The target is an autophagy-related protein: MAKSSFKLEHPLERRQAESGRIREKYPDRVPVIVEKAERSDIPDIDKKKYLVPSDLTVVQFVYVVRKRIKLSAEKAIFVFVKNTLPPTAALMSAIYEENKDEDGFLYMTYSGENTFGSP

The starting nanobody, numbered sequentially along its chain: AVQLQASGGGFVQPGGSLRLSCAASGFTVSDNSMGWFRQAPGKEREFVSSIISVINFTNYADSVKGRFTISRDNSKNTVYLQMNSLRAEDTATYYCAKTEDLSVDEDEFYWGQGTQVTVSS

Folding the sequences together gives this model.
Amino acid sequence: MAKSSFKLEHPLERRQAESGRIREKYPDRVPVIVEKAERSDIPDIDKKKYLVPSDLTVVQFVYVVRKRIKLSAEKAIFVFVKNTLPPTAALMSAIYEENKDEDGFLYMTYSGENTFGSP
Amino acid sequence: AVQLQASGGGFVQPGGSLRLSCAASGFTVSDNSMGWFRQAPGKEREFVSSIISVINFTNYADSVKGRFTISRDNSKNTVYLQMNSLRAEDTATYYCAKTEDLSVDEDEFYWGQGTQVTVSS
Repeated sequence: MAKSSFKLEHPLERRQAESGRIREKYPDRVPVIVEKAERSDIPDIDKKKYLVPSDLTVVQFVYVVRKRIKLSAEKAIFVFVKNTLPPTAALMSAIYEENKDEDGFLYMTYSGENTFGSP
Repeated sequence: AVQLQASGGGFVQPGGSLRLSCAASGFTVSDNSMGWFRQAPGKEREFVSSIISVINFTNYADSVKGRFTISRDNSKNTVYLQMNSLRAEDTATYYCAKTEDLSVDEDEFYWGQGTQVTVSS
């Protein structure tokens, strides 16, 4: 069961307050939570919460995630929004506006496995 | 230890230019994200510009876009902020920072001491 540990650890009101504070201080950025998919053997990420420039593309952000988990160049990574791979050329701001949670964060899950094998 | 030395501030007339420098030690500029921030008296520190080194991505606050340019010289382990067409509202103390790639937590940044920029007619 793929459940967000960030959501489990923090009440909704606190998450809403945090995302609101971020958006107010950094209006040109979007707040993103990145978590490892359940049952994936890909390395864990050491930080879940990201402040992403609005004009960064999905493919650029995936590269940052890849570097953060120190994934070797020959290994694949897939980053999902609501169990779907977002278009690689899309802006993170567009993905955020379409997919943000009620708490004001965009949730993304990474895995070493393509959606073909997902639930 | 991580150290950042910002320099190049001064007094300048509107329309003028300055180049700020941030010499780094204790880490490699090319392997890290770096940023410039500024704080005017009585205001909160605000973002000016950054470079996300792993993707060679630069970004700018709307208020400085087109006038300021962030750059780096890896051989000198130094980051620069070229400030052109300066305006009175650019008056502030400017800080450079070693930032975590896309981190939201400014407490994790390493900050240099500031350099004063004063733009006055």

Every structure and every effect on binding described here is a computed prediction, and none has been measured.

## Similar side chains at 55, 104 and 108

What do three conservative changes to the binder, I55->L/V104->I/E108->D, do together? Predicted affinity holds about level, and the starting design remains the incumbent, the best so far.

In CDR2, L55 keeps isoleucine's contacts with target Y63 and V64 and adds Q60. In CDR3, I104 lies against target I22, K49, Y50 and L51 just as valine does, and the shorter D108 still forms a salt bridge with target K47. Binder E106 stops packing against target Y26, but the chemistry of the interface is largely preserved.

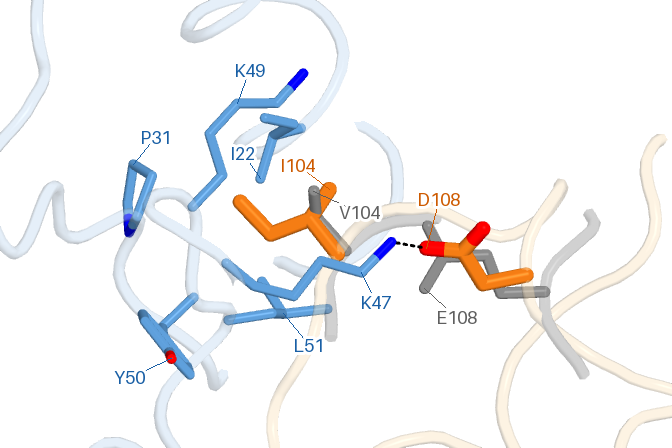
V104->I and E108->D near target I22, K47, K49, Y50 and L51, with old side chains in gray, new ones in orange and target residues in blue. The close-ups each come from a single predicted structure, whose polar contacts are dashed; the discussion ignores those that don't recur across predictions.

## Lysine and tryptophan in CDR3

How does CDR3 respond to L102->K/V104->W? Predicted affinity falls, so neither change is kept.

Binder L102 sits among target Y50, P53, F61 and V64, with a backbone-to-backbone hydrogen bond to target L51. Lysine gives up all of this and only grazes target K47. W104 spreads over a wider surface than valine and hydrogen bonds to target E18. The likely reading is that these gains cannot repay the loss of a hydrophobic anchor at 102, although the two changes are not tested apart.

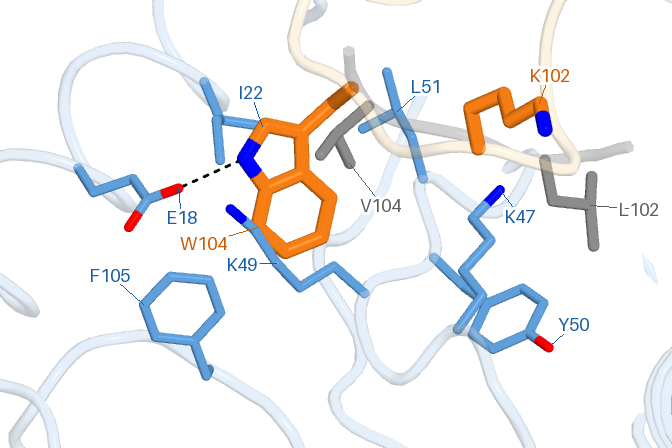
L102->K and V104->W with target E18, I22, K47, Y50, L51 and F105.

## Branched side chains at 57 and 102

Suppose both replacements are hydrophobic: what follows from F57->V/L102->I? The mutant drops in predicted affinity and is set aside.

In the incumbent, the CDR2 ring of F57 covers target P53, D55 and L56, while L102 occupies the neighboring hydrophobic patch. The mutant cannot be placed reliably on the target, so its contacts are unknown. Valine offers less surface than phenylalanine, and isoleucine branches closer to the backbone than leucine. Either difference could spoil the fit.

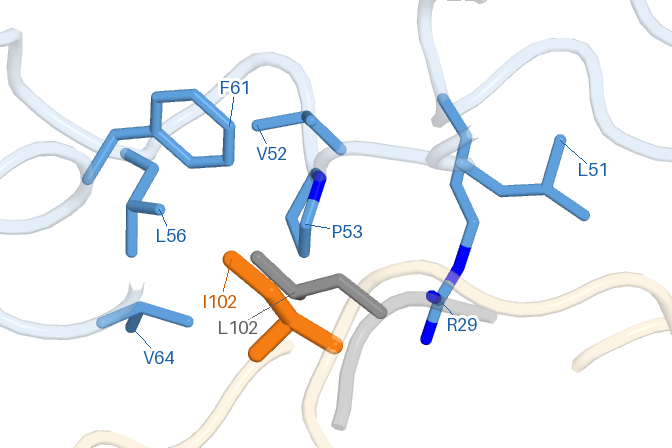
L102->I among target L51, V52, P53, L56, F61 and V64.

## Proline at 101

Does stiffening CDR3 with D101->P make a difference? Predicted affinity is essentially unmoved, and the incumbent keeps its aspartate.

D101 only brushes target Y50, V64 and R68, whereas proline rests against V64. Binder D105 also gains a salt bridge with target K47. In exchange, binder S50 loses its hydrogen bond to target R29, and binder E106 its packing against target Y26. The gains and losses appear to cancel.

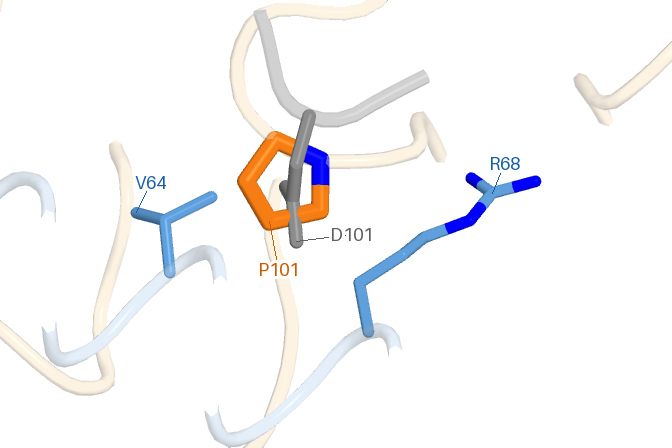
D101->P beside target V64 and R68.

## Resizing 50, 57 and 106

What should we expect of S50->T/F57->V/E106->D? Predicted affinity goes down, leaving the incumbent in place.

In CDR2, T50 hardly reaches target R29, to which serine hydrogen bonds. V57 trades the ring's packing against target P53, D55 and L56 for glancing contact with L56 and Q60. In CDR3, D106 retains the salt bridge with target K25 but loses glutamate's packing and its hydrogen bond to target Y26. Each change removes something, so no single one can take the blame.

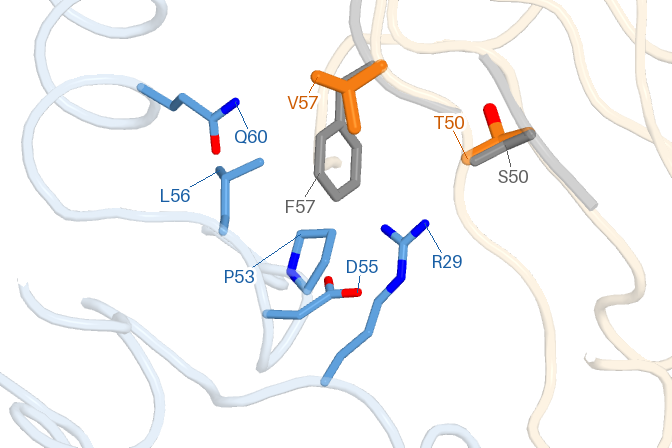
F57->V and S50->T with target R29, P53, D55, L56 and Q60.

## Aromatic rings in CDR2

And if CDR2 is enlarged through I55->F/F57->W? The result is a fall in predicted affinity, and both changes are dropped.

The incumbent's I55 leans on the target helix at Y63 and V64, and its F57 lies over target P53, D55 and L56. No dependable model of the mutant complex emerges. Two larger side chains so close together may crowd this surface, but there are no new contacts to confirm it.

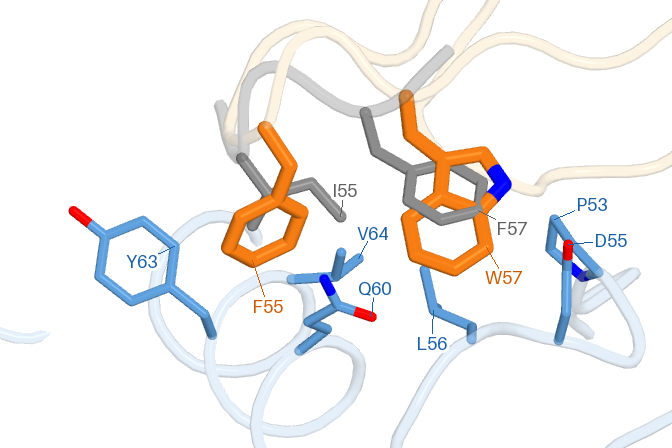
I55->F and F57->W near target P53, D55, L56, Y63 and V64.

## Isoleucine at 54, tyrosine at 59

How does another CDR2 pair, V54->I/N59->Y, fare? Predicted affinity rises, and this mutant becomes the incumbent.

V54 touches target K67, and the longer isoleucine reaches Y63 as well. Y59 exchanges asparagine's hydrogen bond to target R29 for packing against R29 and P53, a role that suits a flat ring. Target K67 also gains a salt bridge with binder D101 and a backbone hydrogen bond with binder D31. Meanwhile binder I55 shifts from target V64 to Q60, binder S50 lets go of target R29, and binder V104 leaves target Y50. Broader packing plausibly outweighs these losses, with the credit belonging to the pair.

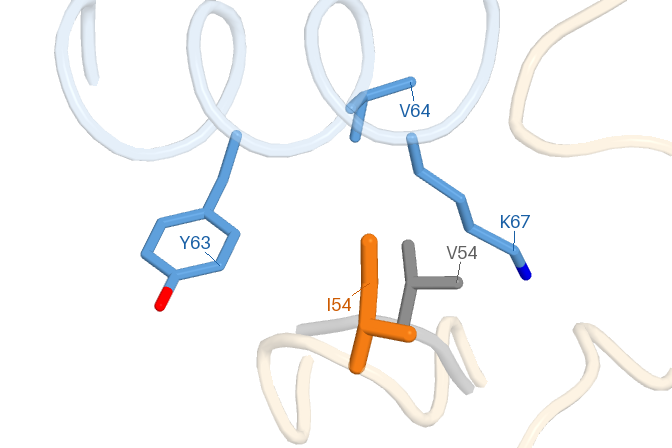
V54->I beside target Y63, V64 and K67.

## Position 101 in a new setting

What does D101->P do on this new background? This time predicted affinity climbs, and proline joins the incumbent.

Here D101 packs against target K67 and forms a salt bridge with it. Proline surrenders both for contact with target V64. That trade alone does not explain the gain, though proline may hold the loop in a shape that presents binder L102 well. A change that is neutral in one design can be useful in another.

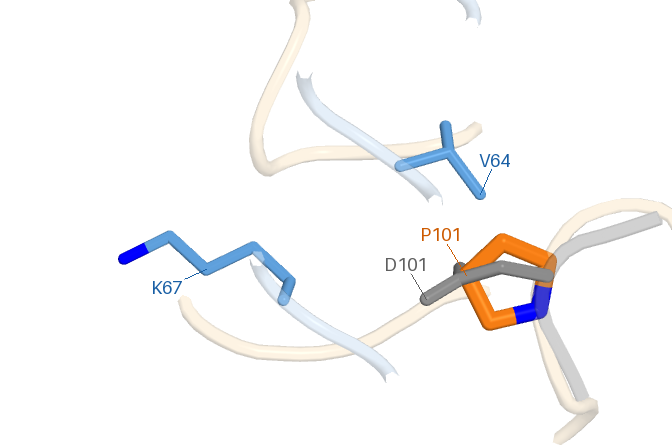
D101->P with target V64 and K67.

## Glutamine at 55

What happens when a CDR2 side chain turns polar, as in I55->Q? Predicted affinity falls sharply, and isoleucine stays.

In the incumbent, I55 rests against the ring of target Y63. With glutamine, the binder has no trustworthy placement. Because this change is made alone, the loss can be assigned to it, and the probable reason is that an amide is a poor partner for this nonpolar face of the helix.

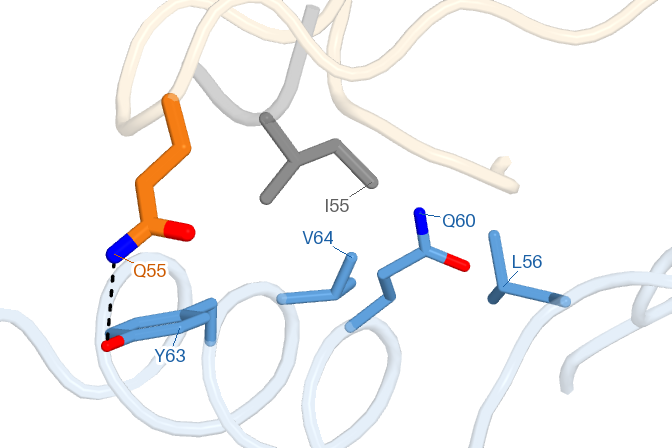
I55->Q near target L56, Q60, Y63 and V64.

## Methionine at 59, tyrosine at 100

Where does Y59->M/E100->Y take the design? Toward lower predicted affinity, so the incumbent stands.

M59 still touches target P53 but loses the tyrosine's contact with R29. In CDR3, E100 forms a salt bridge with target R68, and Y100 can lie against that arginine but cannot balance its charge. Both changes seem to weaken an interaction with a target arginine, and either may account for the decline.

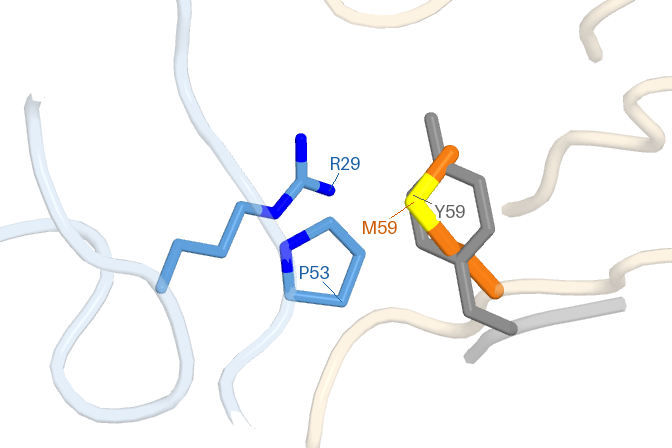
Y59->M beside target R29 and P53.

## Changes at 59, 102 and 105

What comes of Y59->L/L102->Y/D105->E? Predicted affinity drops steeply, and none of the three is carried forward.

The incumbent sets Y59 against target R29 and P53, buries L102 among target Y50, V52, P53, F61 and V64, and pairs D105 with target K47. How the mutant would sit is too uncertain to describe. A hydroxyl brought into the hydrophobic site is one suspect, and the missing ring at binder position 59 is another.

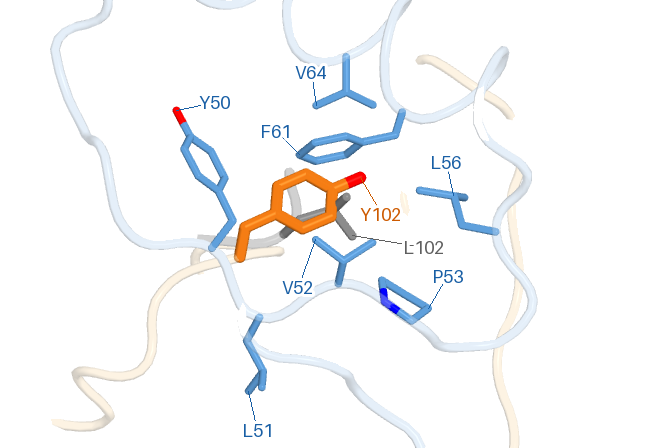
L102->Y among target Y50, L51, P53, F61 and V64.

## Tryptophan at 59

Does the kind of ring matter, as in Y59->W? It does: predicted affinity falls, and tyrosine is retained.

Both rings pack against target R29 and P53, so the local contacts do not explain the difference. Farther away, binder framework residue K65 loses its salt bridge with target D28. Perhaps the bulkier indole nudges this edge of the interface apart.

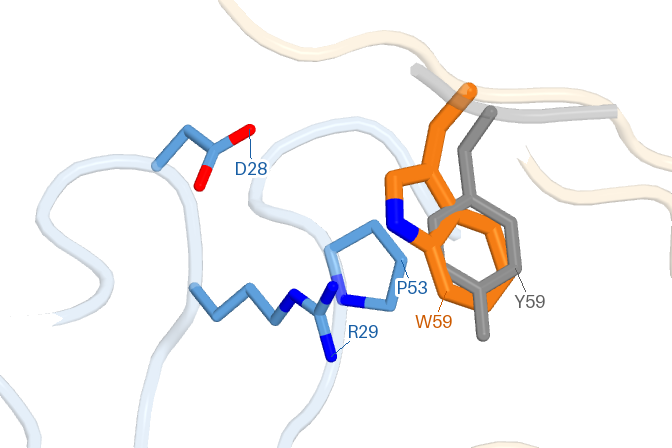
Y59->W with target D28, R29 and P53.

## Changes at 56, 102 and 104

Which way does N56->D/L102->F/V104->I move things? Predicted affinity goes up, and all three changes enter the incumbent.

F102 preserves the backbone hydrogen bond with target L51 and the packing against P53, F61 and V64, while exchanging Y50 and V52 for L56. I104 holds on to target L51 but leaves K49, and binder I55 regains target V64. Binder position 56, in CDR2, makes no lasting contact before or after. A nonpolar ring filling the hydrophobic site is an attractive explanation, but no mutant isolates it.

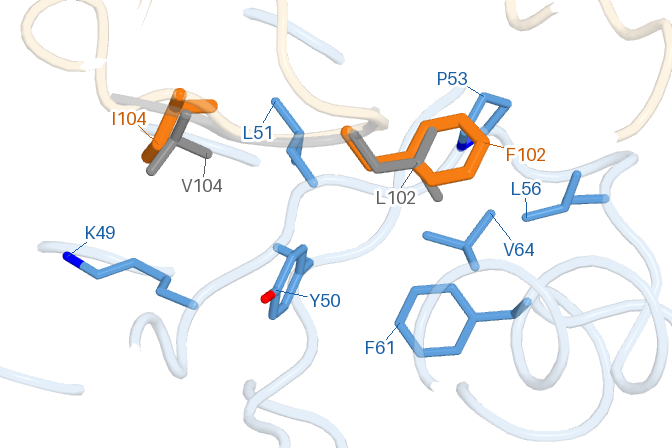
L102->F and V104->I with target K49, L51, P53, L56, F61 and V64.

## Glycine, leucine and tyrosine

How does the new incumbent take Y59->G/P101->L/F102->Y? Predicted affinity plunges, and the mutant is discarded.

Glycine has no side chain to offer target R29 and P53, and the binder shifts on the target. L101 touches target V64, as proline does, but also takes over the backbone hydrogen bond with target L51. Y102 leaves the hydrophobic site for target K47, Y50 and R68, hydrogen bonding to R68. The salt bridge from binder K65 to target D28 disappears too. The hydroxyl may prefer polar surroundings, though the other changes could also drive the shift.

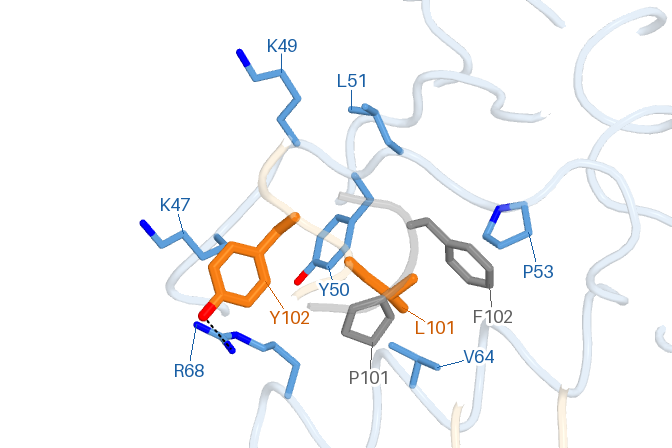
F102->Y and P101->L, with the old binder laid onto the new pose, near target K47, Y50, L51, V64 and R68.

## Hydrophobic side chains along CDR3

What if CDR3 trades two acids and its proline for bulk, in E100->Y/P101->L/D105->W? A large fall in predicted affinity follows, and the incumbent is unchanged.

Y100 packs against target R68 where glutamate forms a salt bridge, and L101 adds R68 to proline's contact with target V64. W105 abandons the salt bridge with target K47 to lie against K49. Binder E108 also loses its pairing with target R68, and binder I54 its contact with target Y63. On this basic surface, extra packing appears to be a poor substitute for complementary charge.

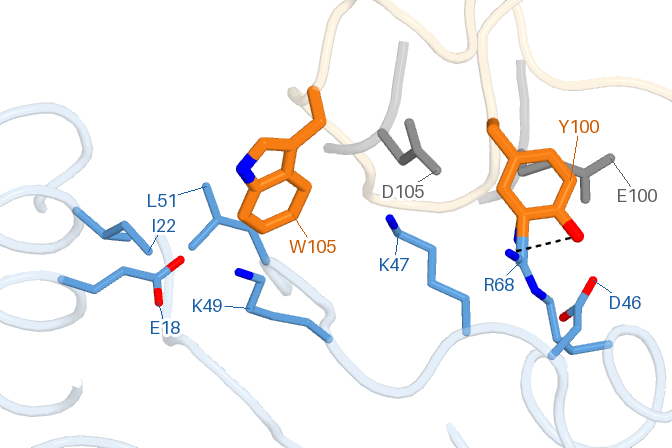
D105->W and E100->Y with target K47, K49, L51 and R68.

## Arginine, aspartate and isoleucine

What is the effect of Y59->R/P101->D/F102->I? Predicted affinity sinks far below the incumbent's, and the changes are not adopted.

R59 keeps contact with target P53 and forms salt bridges with D28 and D55, but it brings a positive charge close to target R29, where tyrosine packs. D101 loses proline's contact with target V64. I102 still finds hydrophobic partners in target Y50, V52, F61 and V64, yet lacks the backbone hydrogen bond with L51. The binder shifts, and its K65 parts from target D28. The new salt bridges probably cannot offset the disturbed anchoring.

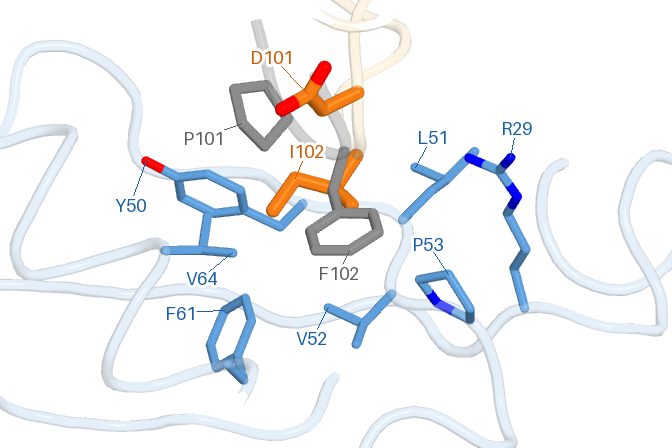
F102->I and P101->D near target Y50, L51, V52, F61 and V64.

## The resulting design

The overall best carries V54->I/N56->D/N59->Y/D101->P/L102->F/V104->I. Its predicted affinity is far above that of the start, and its interface is modelled with confidence.

Its sequence is: AVQLQASGGGFVQPGGSLRLSCAASGFTVSDNSMGWFRQAPGKEREFVSSIISIIDFTYYADSVKGRFTISRDNSKNTVYLQMNSLRAEDTATYYCAKTEPFSIDEDEFYWGQGTQVTVSS

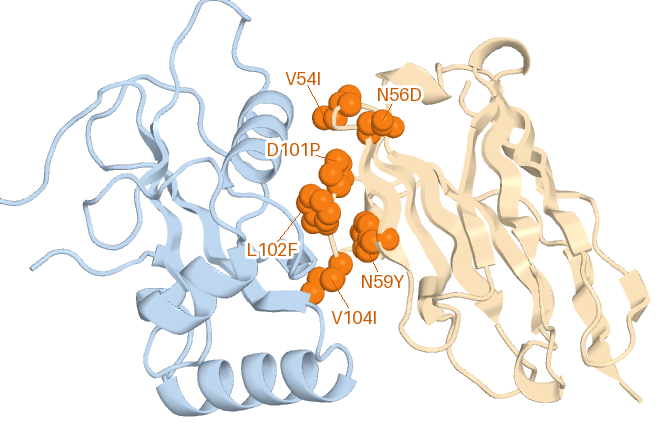
The whole final complex, with the target in pale blue, the binder in pale orange and the side chains that differ from the start as orange spheres.

So what does this target want from a binder? The predictions favor a nonpolar anchor at binder position 102, phenylalanine in the best design, seated against target P53, L56, F61 and V64 with its backbone bonded to L51. Beside it they favor proline at 101, once I54 and Y59 are present, and valine or isoleucine at 104. In CDR2 they favor aliphatic side chains at 54 and 55 against the target helix, phenylalanine at 57 over target P53, D55 and L56, and tyrosine at 59 against target R29 and P53. Complementary charges surround this core: binder E100 and E108 with target R68, binder D105 with target K47, and binder K65 with target D28.

The clearest things to avoid, each tested alone, are glutamine at binder position 55 and tryptophan at 59. With less certainty, since the changes come in groups, the predictions also disfavor lysine, tyrosine or isoleucine at 102, valine or tryptophan at 57, removal of the ring at 59, and aromatic replacements for the acids at 100 and 105.